The target is a putative tail fiber protein from an unclassified Caudoviricetes virus, possibly just one domain of it.

Target sequence: MSVLLKNNARTTLATAISSVDTLIRVRVGHGDMFPTPTKPEEWFPVTIEDESGNIEVCRASLRNGDAISVQRGAEGSQARAFIAGAAVELRLTAGALADLKGMGGAGKLLLNITDAKLEGQ

Starting nanobody, numbered sequentially along the chain: QVQLQESGGGLVQPGGSLRLSCTASESISDMSVIGWYRQISGKERELVARILTPLGRYDYSDSVKGRFTITRDNTKNTVYLQMNSLKRGDTAVYYCNAQTLDAYDASQIWGQGTQVTVSS

Backbone model:
Amino acid sequence: MSVLLKNNARTTLATAISSVDTLIRVRVGHGDMFPTPTKPEEWFPVTIEDESGNIEVCRASLRNGDAISVQRGAEGSQARAFIAGAAVELRLTAGALADLKGMGGAGKLLLNITDAKLEGQ
Amino acid sequence: QVQLQESGGGLVQPGGSLRLSCTASESISDMSVIGWYRQISGKERELVARILTPLGRYDYSDSVKGRFTITRDNTKNTVYLQMNSLKRGDTAVYYCNAQTLDAYDASQIWGQGTQVTVSS
């Protein structure tokens, strides 16, 4: 997997979603704040939060304009309904950080100084 | 408006096979996402398999990898789910889902569902 990140991706839901909806829509013109996956391994995290503090983490796989196709209830969160106006943001999640650290699962443990000494020969 | 019609569900013994079909009223070649979800009694609807057309990506849930295969036939506007080595835990209502991420009017459509029962 290859996570995409983009600064200042913050908007709101344009339409309500149920716990089973996998297509979300953000405010008109705000989709461009978010990445556009172009390769099969690319994704970006999406966090939805309402005014009551309910939080769900999703994984986005496709975006066209203001429409984003997601997998719901990611990273130990639970899929639930959200009303229009709920916050929608790209946040650096634990899963996103783990993906960056692993570089797609190859080259683990590249920060060991001992390993660098052994391999730098 | 797009309509989806599932077929092929039924009663099957553990270890058996079924093939589900989902026929769309419009071309499926233009759908950004098309695939299968299931709802096991008492649980939330979950992904089984899907095709992300712009990326050429096929997603399978871990519980079905190696046993289920999603394919499509654009000339028949039909997506199939071949289910092999069925287990009692695969008993569910299976729903077809399609999404268009049109720049002007993105939409999502569900079928009515078809029951699969794995029982001896």
């Amino acid at each position: 997997m290859s996570v995409l990140l983009k600064n200042n991706a913050r908007t709101t839901l344009a339409t309500a979603i149920s716990s089973v909806d996998t297509l979300i829509r953000v405010r008109v013109g705000h989709g461009d704040m978010f990445p556009t996956p172009t390769k099969p391994e690319e994704w970006f995290p999406v966090t939805i939060e309402d005014e009551s503090g309910n939080i769900e983490v999703c994984r986005a796989s496709l975006r066209n304009g203001d429409a984003i196709s997601v997998q719901r209830g990611a990273e130990g969160s639970q899929a639930r309904a959200f009303i229009a106006g709920a916050a929608v943001e790209l946040r650096l999640t634990a899963g996103a950080l783990a993906d960056l650290k692993g570089m797609g699962g190859a080259g683990k443990l590249l920060l060991n100084i001992t390993d660098a000494k052994l391999e730098g020969q | 408006q797009v309509q989806l019609q599932e077929s092929g569900g039924g009663l099957v013994q553990p270890g058996g096979s079924l093939r589900l079909s989902c026929t769309a009223s419009e071309s499926i070649s233009d759908m950004s996402v098309i695939g299968w979800y299931r709802q096991i009694s008492g649980k939330e609807r979950e992904l089984v398999a899907r095709i992300l057309t712009p990326l050429g990506r096929y997603d399978y849930s871990d519980s079905v990898k190696g046993r289920f295969t999603i394919t499509r036939d654009n000339t028949k506007n039909t997506v199939y789910l071949q289910m092999n080595s069925l287990k009692r835990g695969d008993t569910a209502v299976y729903y077809c889902n399609a999404q268009t991420l049109d720049a002007y009017d993105a939409s999502q459509i569900w079928g009515q569902g078809t029951q699969v029962t794995v029982s001896s």

Every structure here is a computer model, and every binding outcome is a prediction drawn from those models, not a measurement.

## Step 1: Leu55 and Asp102

What happens if the nanobody's leucine 55 changes to isoleucine in CDR2, and aspartate 102 to serine in CDR3?

Prediction: The variant performs on a par with the starting design in silico. Leu55 rests against the target's Thr38, Lys39, Pro40 and Leu62, while isoleucine keeps only Thr38 and Lys39. Position 102 grazes the target's Asn64 either way. Elsewhere, the binder's Arg50 gains a hydrogen bond to Ser69 and its Ala106 meets Arg25, but its Leu52 loses Leu62. These shifts may cancel out, and the starting design stays.

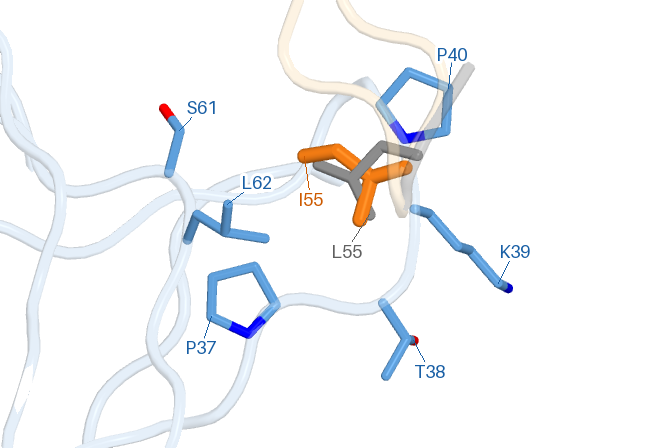
Leucine 55 to isoleucine near Thr38, Lys39, Pro40 and Leu62, with the old side chain gray, the new one orange and the target's residues blue. In every panel, a dashed line is a polar contact in that particular model; only those that persist from model to model count as bonds in the text.

## Step 2: Leu52

How does the binder respond to leucine 52 to arginine, in CDR2?

Prediction: It underperforms badly in silico. Leu52 lies against the target's Ser61 and Leu62, and with arginine the model finds no reliable binding arrangement. A long, charged side chain probably suits this small, partly hydrophobic patch poorly. The mutation is dropped.

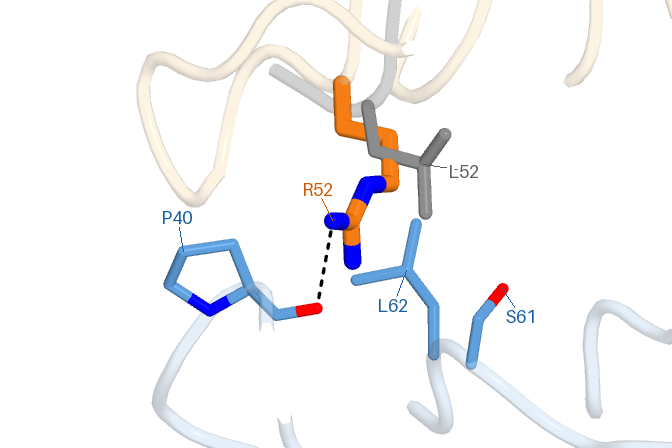
Leucine 52 to arginine, with the target's Pro40, Ser61 and Leu62.

## Step 3: Tyr104 and Ser107

What about tyrosine 104 to glycine and serine 107 to alanine, both in CDR3?

Prediction: This pair outperforms the starting design in silico. Tyr104 only brushes the target's Arg25, and glycine makes no lasting contact. Ala107 keeps serine's light touch on Leu23 and also skims Arg25. Such faint contacts explain little, though shedding a barely used ring may help the loop settle. Both mutations carry forward in the best design so far.

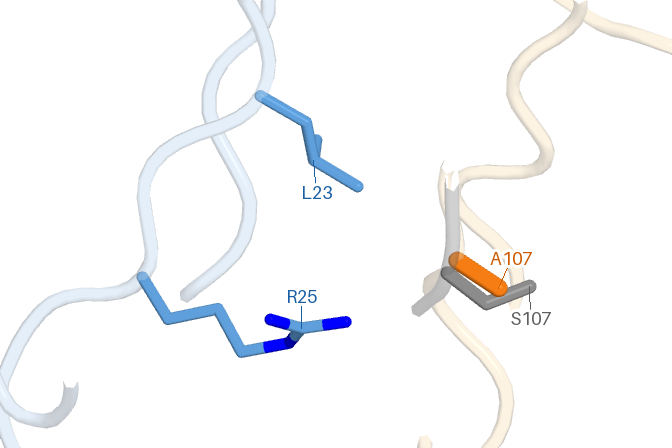
Serine 107 to alanine beside the target's Leu23 and Arg25.

## Step 4: Leu55 and Tyr58

Where do leucine 55 to tryptophan and tyrosine 58 to proline, both in CDR2, take the design?

Prediction: In silico, the variant underperforms the best design so far by a wide margin. Leu55 had been touching the target's Pro37, Thr38, Lys39 and Leu62, while Tyr58 had no stable contact. Now the complex cannot be modeled with confidence. Tryptophan may crowd the target's loop, or proline may distort the binder's backbone. Neither is kept.

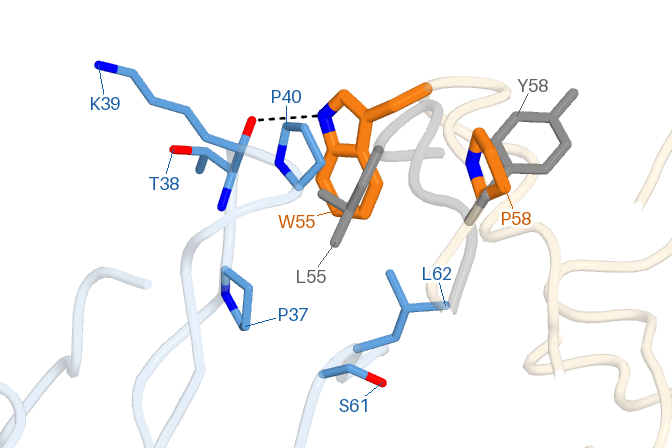
Leucine 55 to tryptophan and tyrosine 58 to proline, with the target's Pro37 to Pro40, Ser61 and Leu62.

## Step 5: Ile34 and Gln108

What follows from isoleucine 34 to valine in CDR1, with glutamine 108 to serine in CDR3?

Prediction: The new design outperforms the best so far in silico. Position 34 has no consistent target contact in either form. Gln108 hydrogen-bonds to the target's Asp21 and Thr22 and leans on Leu23, whereas serine retains only Leu23. Lost bonds do not explain a gain, but they appear dispensable, perhaps because water serves those polar groups equally well. Both mutations are adopted.

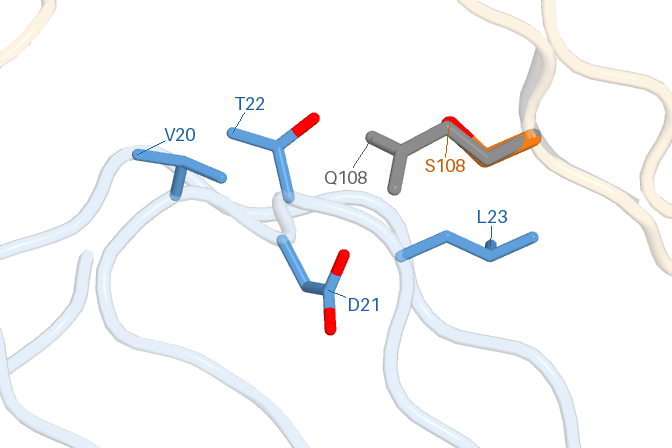
Glutamine 108 to serine near the target's Asp21, Thr22 and Leu23.

## Step 6: Arg57 and Ala106

How do arginine 57 to methionine in CDR2 and alanine 106 to tryptophan in CDR3 fare?

Prediction: They underperform heavily in silico. Arg57 had hydrogen-bonded to the target's Ser61 and to the backbone of Pro40 and Glu42, which methionine's side chain cannot do. Ala106 had sat lightly by Leu23, Arg25 and Ala67, where tryptophan may not fit. With no trustworthy complex to inspect, either could be responsible, and both are discarded.

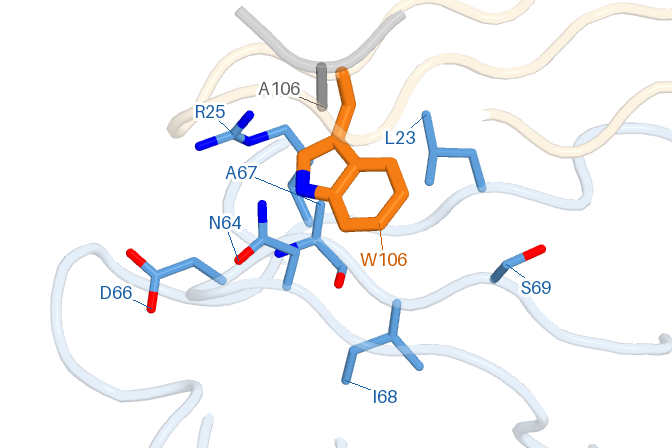
Alanine 106 to tryptophan, laid onto the earlier design's pose, near the target's Leu23, Arg25 and Ala67.

## Step 7: Leu52 and Leu101

What is the effect of leucine 52 to methionine in CDR2, plus leucine 101 to isoleucine in CDR3?

Prediction: The result underperforms sharply in silico. Leu52 by now touches only the target's Ser61, and methionine adds Leu62. Leu101 nestles among Leu23, Leu62, Arg63, Asn64 and Ala67, with a backbone hydrogen bond to Asn64. Isoleucine keeps that bond but loses Arg63 and Ala67, and the binder's Arg50 slips off Gln71. Branching nearer the backbone may fill this site less well, though methionine could share the blame. The pair is set aside.

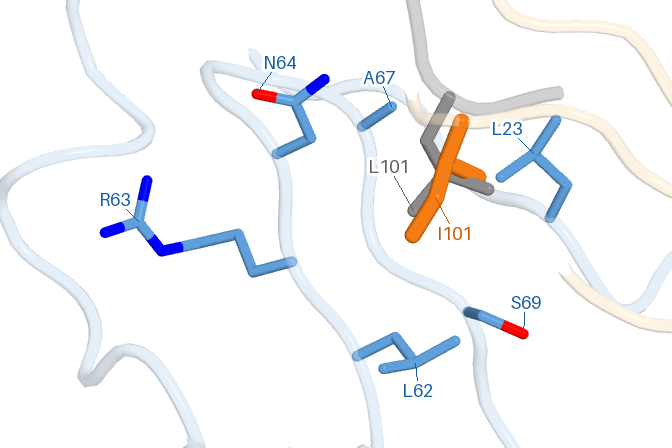
Leucine 101 to isoleucine among the target's Leu23, Leu62, Arg63, Asn64 and Ala67.

## Step 8: Leu52 and Ala106

And if leucine 52 goes to phenylalanine while alanine 106 goes to threonine?

Prediction: This variant greatly underperforms in silico. Phe52 reaches the target's Leu62 as well as Ser61, and Thr106 presses on Leu23 and Arg25, which alanine only grazed. However, the binder's Arg57 loses its hydrogen bond to the Glu42 backbone. The contacts give no clear cause, although the added bulk may shift the fit. The best design so far stands.

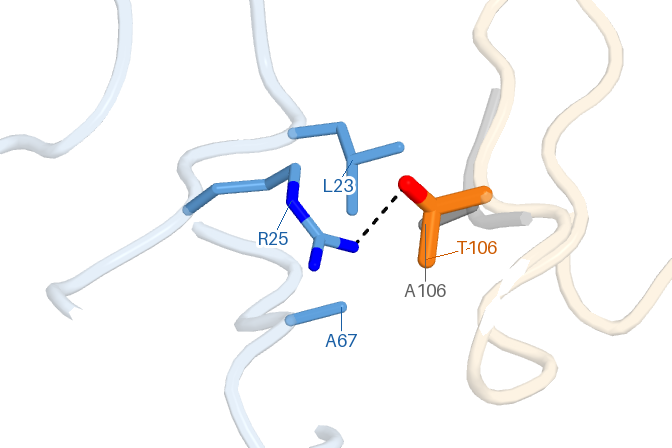
Alanine 106 to threonine, with the target's Leu23, Arg25 and Ala67.

## Step 9: Arg50 and Leu101

What comes of arginine 50 to tyrosine in CDR2, together with leucine 101 to phenylalanine?

Prediction: The combination underperforms severely in silico. Arg50 had hydrogen-bonded to the target's Ser61 and lain against Gln71, while Leu101 filled the site between Leu23 and Leu62. No dependable complex emerges. Stiff rings may be unable to mimic either arginine's polar reach or leucine's shape, and neither is retained.

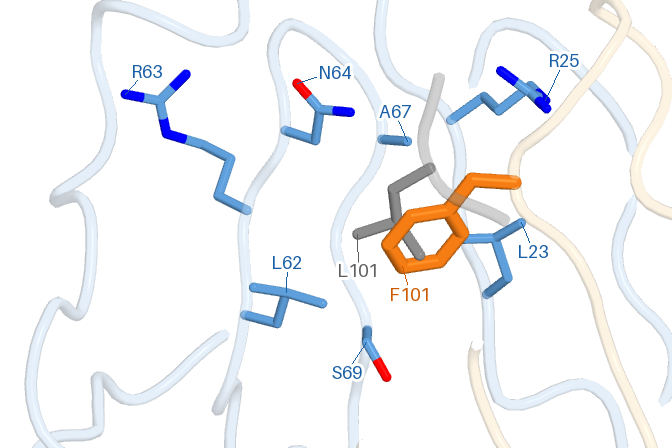
Leucine 101 to phenylalanine near the target's Leu23, Leu62, Asn64 and Ala67.

## Step 10: Pro54 and Asp102

How does the design take proline 54 to tyrosine in CDR2, and aspartate 102 to glutamine?

Prediction: It underperforms in silico, and by a lot. Pro54 sits against the target's Leu62, a contact tyrosine does not sustain. Gln102 brushes Asn64 just as aspartate did. The binder's Leu101 picks up Ser69, but its Arg50 loses Gln71. Proline's compact ring may both cover Leu62 and shape CDR2, making its loss the likelier cause. Both changes are dropped.

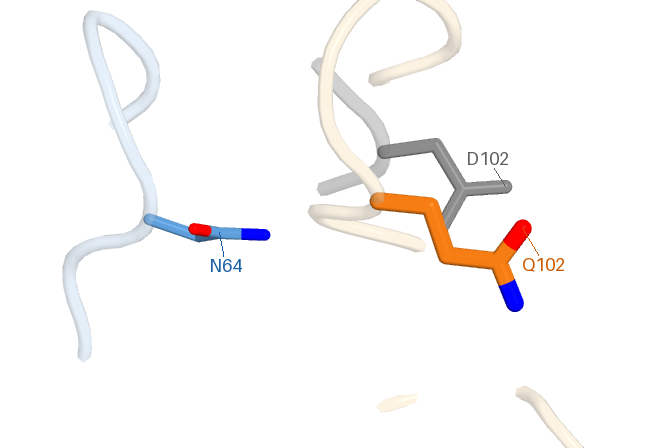
Aspartate 102 to glutamine next to the target's Asn64.

## Step 11: Pro54 and Leu101

What do proline 54 to methionine and leucine 101 to glutamine do?

Prediction: In silico they underperform drastically. Both original residues touch the target's Leu62, and without them the binder's placement is uncertain. Methionine lacks proline's rigidity and glutamine brings an amide into a largely hydrophobic site, so either could unsettle the interface. Neither goes forward.

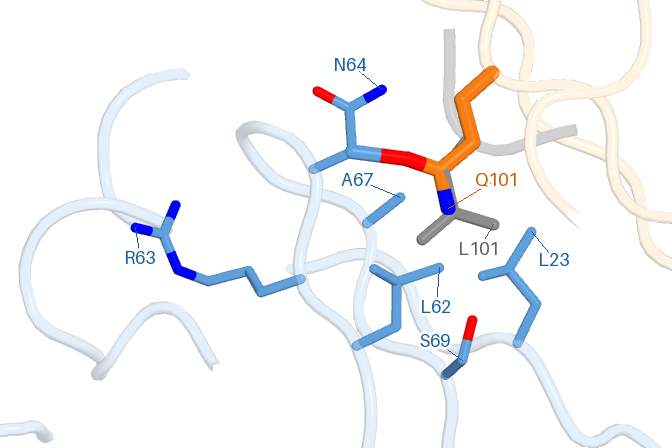
Leucine 101 to glutamine among the target's Leu23, Leu62, Asn64 and Ala67.

## Step 12: Leu55

What does leucine 55 to threonine do on its own?

Prediction: It outperforms the best design so far in silico. Threonine keeps the target's Thr38 and Lys39 and gives up Pro37 and Leu62. The binder's Arg50 gains a hydrogen bond to Ser69, while its Arg57 settles against Ser61 and releases the Glu42 backbone. Isoleucine made the same direct contacts in step 1 with no gain, albeit alongside another mutation, so threonine's smaller size or polarity may be what suits this loop. Thr55 is carried forward.

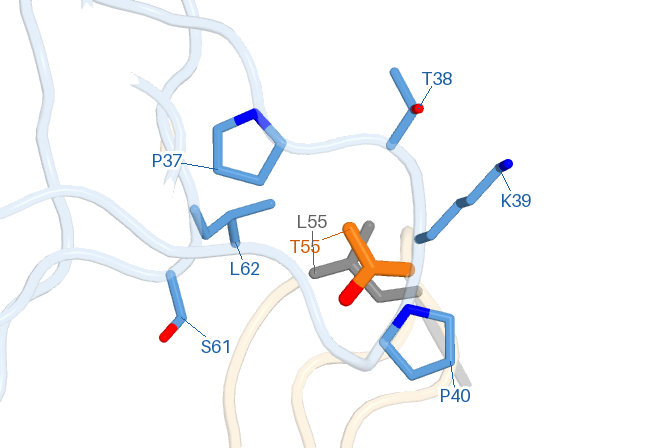
Leucine 55 to threonine beside the target's Pro37, Thr38, Lys39 and Leu62.

## Step 13: Asp59 and Asn97

What happens with aspartate 59 to threonine in CDR2 and asparagine 97 to arginine in CDR3?

Prediction: The variant underperforms by a large margin in silico. Asp59 had only skimmed the target's Gln71, and Asn97 its Thr22, yet the model can no longer dock the binder convincingly. Those light contacts do not account for this, though arginine may be too long for the space by Thr22. Both are rejected.

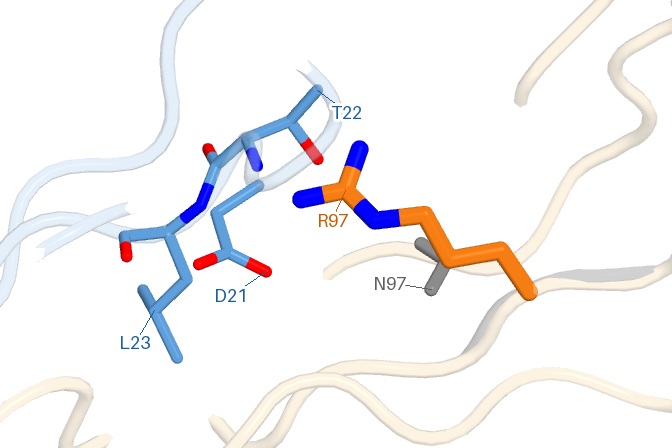
Asparagine 97 to arginine, laid onto the earlier design's pose, near the target's Asp21, Thr22 and Leu23.

## Step 14: Gln99 and Ala107

How does CDR3 handle glutamine 99 to tryptophan and alanine 107 to phenylalanine?

Prediction: Together they strongly underperform in silico. Gln99 had bridged the target's Thr22 and Ser69 with hydrogen bonds, and Ala107 had rested lightly near Leu23 and Arg25. The variant yields no credible complex. Losing the bridge or crowding the surface with rings could each explain that, and the original residues stay.

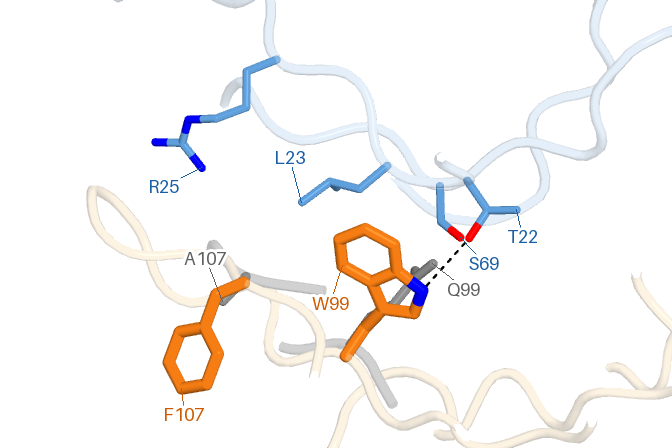
Glutamine 99 to tryptophan and alanine 107 to phenylalanine, with the target's Thr22, Leu23, Arg25 and Ser69.

## Step 15: Val33

What difference does valine 33 to isoleucine make in CDR1?

Prediction: This lone mutation underperforms steeply in silico. Val33 grazes the target's Leu62 and Ser69, while isoleucine bears on Leu62 and leaves Ser69. A firmer hydrophobic contact hardly explains the drop, but the extra carbon may crowd a spot that Pro54 and Leu101 of the binder also use. Valine stays.

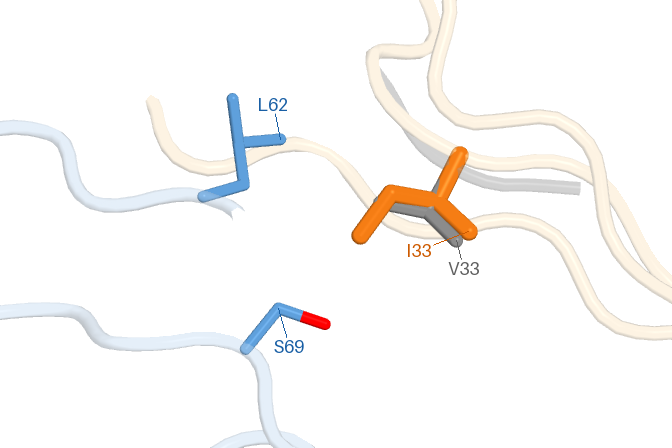
Valine 33 to isoleucine near the target's Leu62 and Ser69.

## Step 16: Ser32

What about serine 32 to glycine, next door in CDR1?

Prediction: It roughly matches the best design so far in silico. Serine's faint contact with the target's Leu62 disappears, and the binder's Leu101 gains Ile68 and Ser69. The serine side chain seems to contribute little, but with no advantage the mutation is not kept.

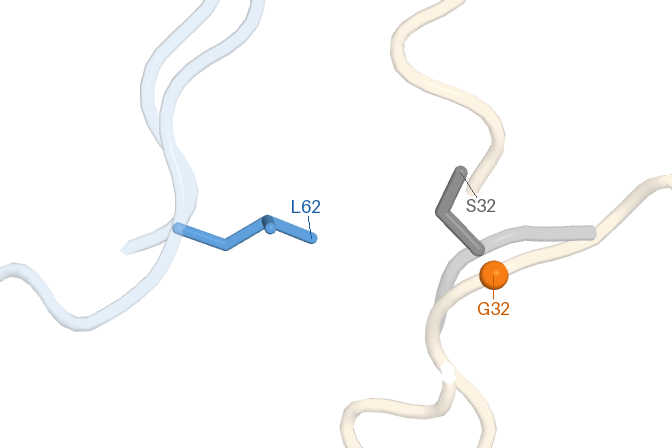
Serine 32 to glycine beside the target's Leu62.

## Step 17: Leu52 and Ala103

How do leucine 52 to isoleucine and alanine 103 to proline, in CDR2 and CDR3, affect the design?

Prediction: The pair outperforms the best design so far in silico. Ile52 adds the target's Leu62 to leucine's Ser61 contact, Pro103 brushes Asn64 as alanine did, and the binder's Leu101 gains Ile68. Methionine and phenylalanine also reached Leu62 in variants that fared much worse, so that contact alone is not enough. Isoleucine's compact shape may fit better, or proline may steady CDR3. Both are kept.

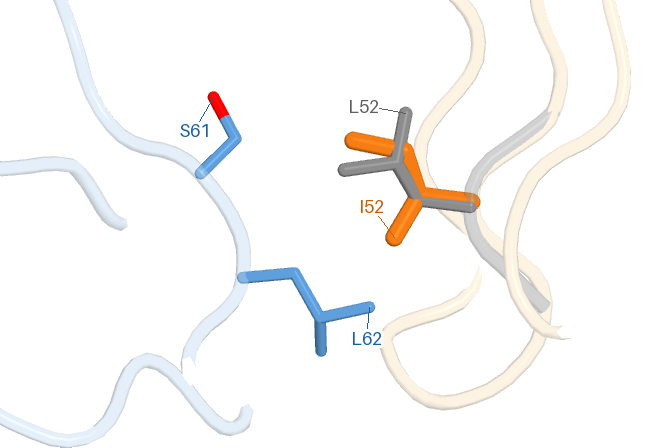
Leucine 52 to isoleucine against the target's Ser61 and Leu62.

## What this target wants from a binder

Step 17 gives the best design overall, which far outperforms the starting nanobody in silico. Its new residues are Val34, Ile52, Thr55, Pro103, Gly104, Ala107 and Ser108.

Final sequence: QVQLQESGGGLVQPGGSLRLSCTASESISDMSVVGWYRQISGKERELVARIITPTGRYDYSDSVKGRFTITRDNTKNTVYLQMNSLKRGDTAVYYCNAQTLDPGDAASIWGQGTQVTVSS

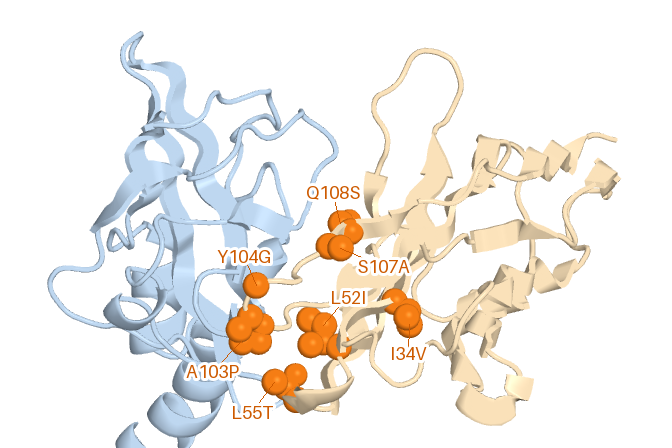
The whole final complex, with the target pale blue, the binder pale orange and the side chains that differ from the start as orange spheres.

The predictions favor compact hydrophobic side chains around the target's Leu62. The binder's Ile52 and Pro54 cover it, while Leu101 fits among Leu23, Leu62, Arg63, Ala67 and Ile68 and hydrogen-bonds through its backbone to Asn64. Every variant replacing Pro54 or Leu101 fares much worse, though each carries another mutation too.

Around that core, the models favor keeping long polar side chains on the binder: Arg50 bonding to Ser69, Arg57 to Ser61 and the Pro40 backbone, and Gln99 to Thr22 and Ser69. Its framework adds Tyr37 against Thr22, Arg45 against Val20 and Leu47 against Gln71.

At the edges, the predictions lean toward small residues: Thr55 by the target's Thr38 and Lys39, Ala106 with its backbone bonded to Arg25, and Ala107 and Ser108 near Leu23. The clearest changes to avoid are arginine at binder position 52 and isoleucine at 33, each costly alone. More broadly, every variant that introduces an aromatic ring underperforms in silico, so the predictions favor a close fit over added bulk.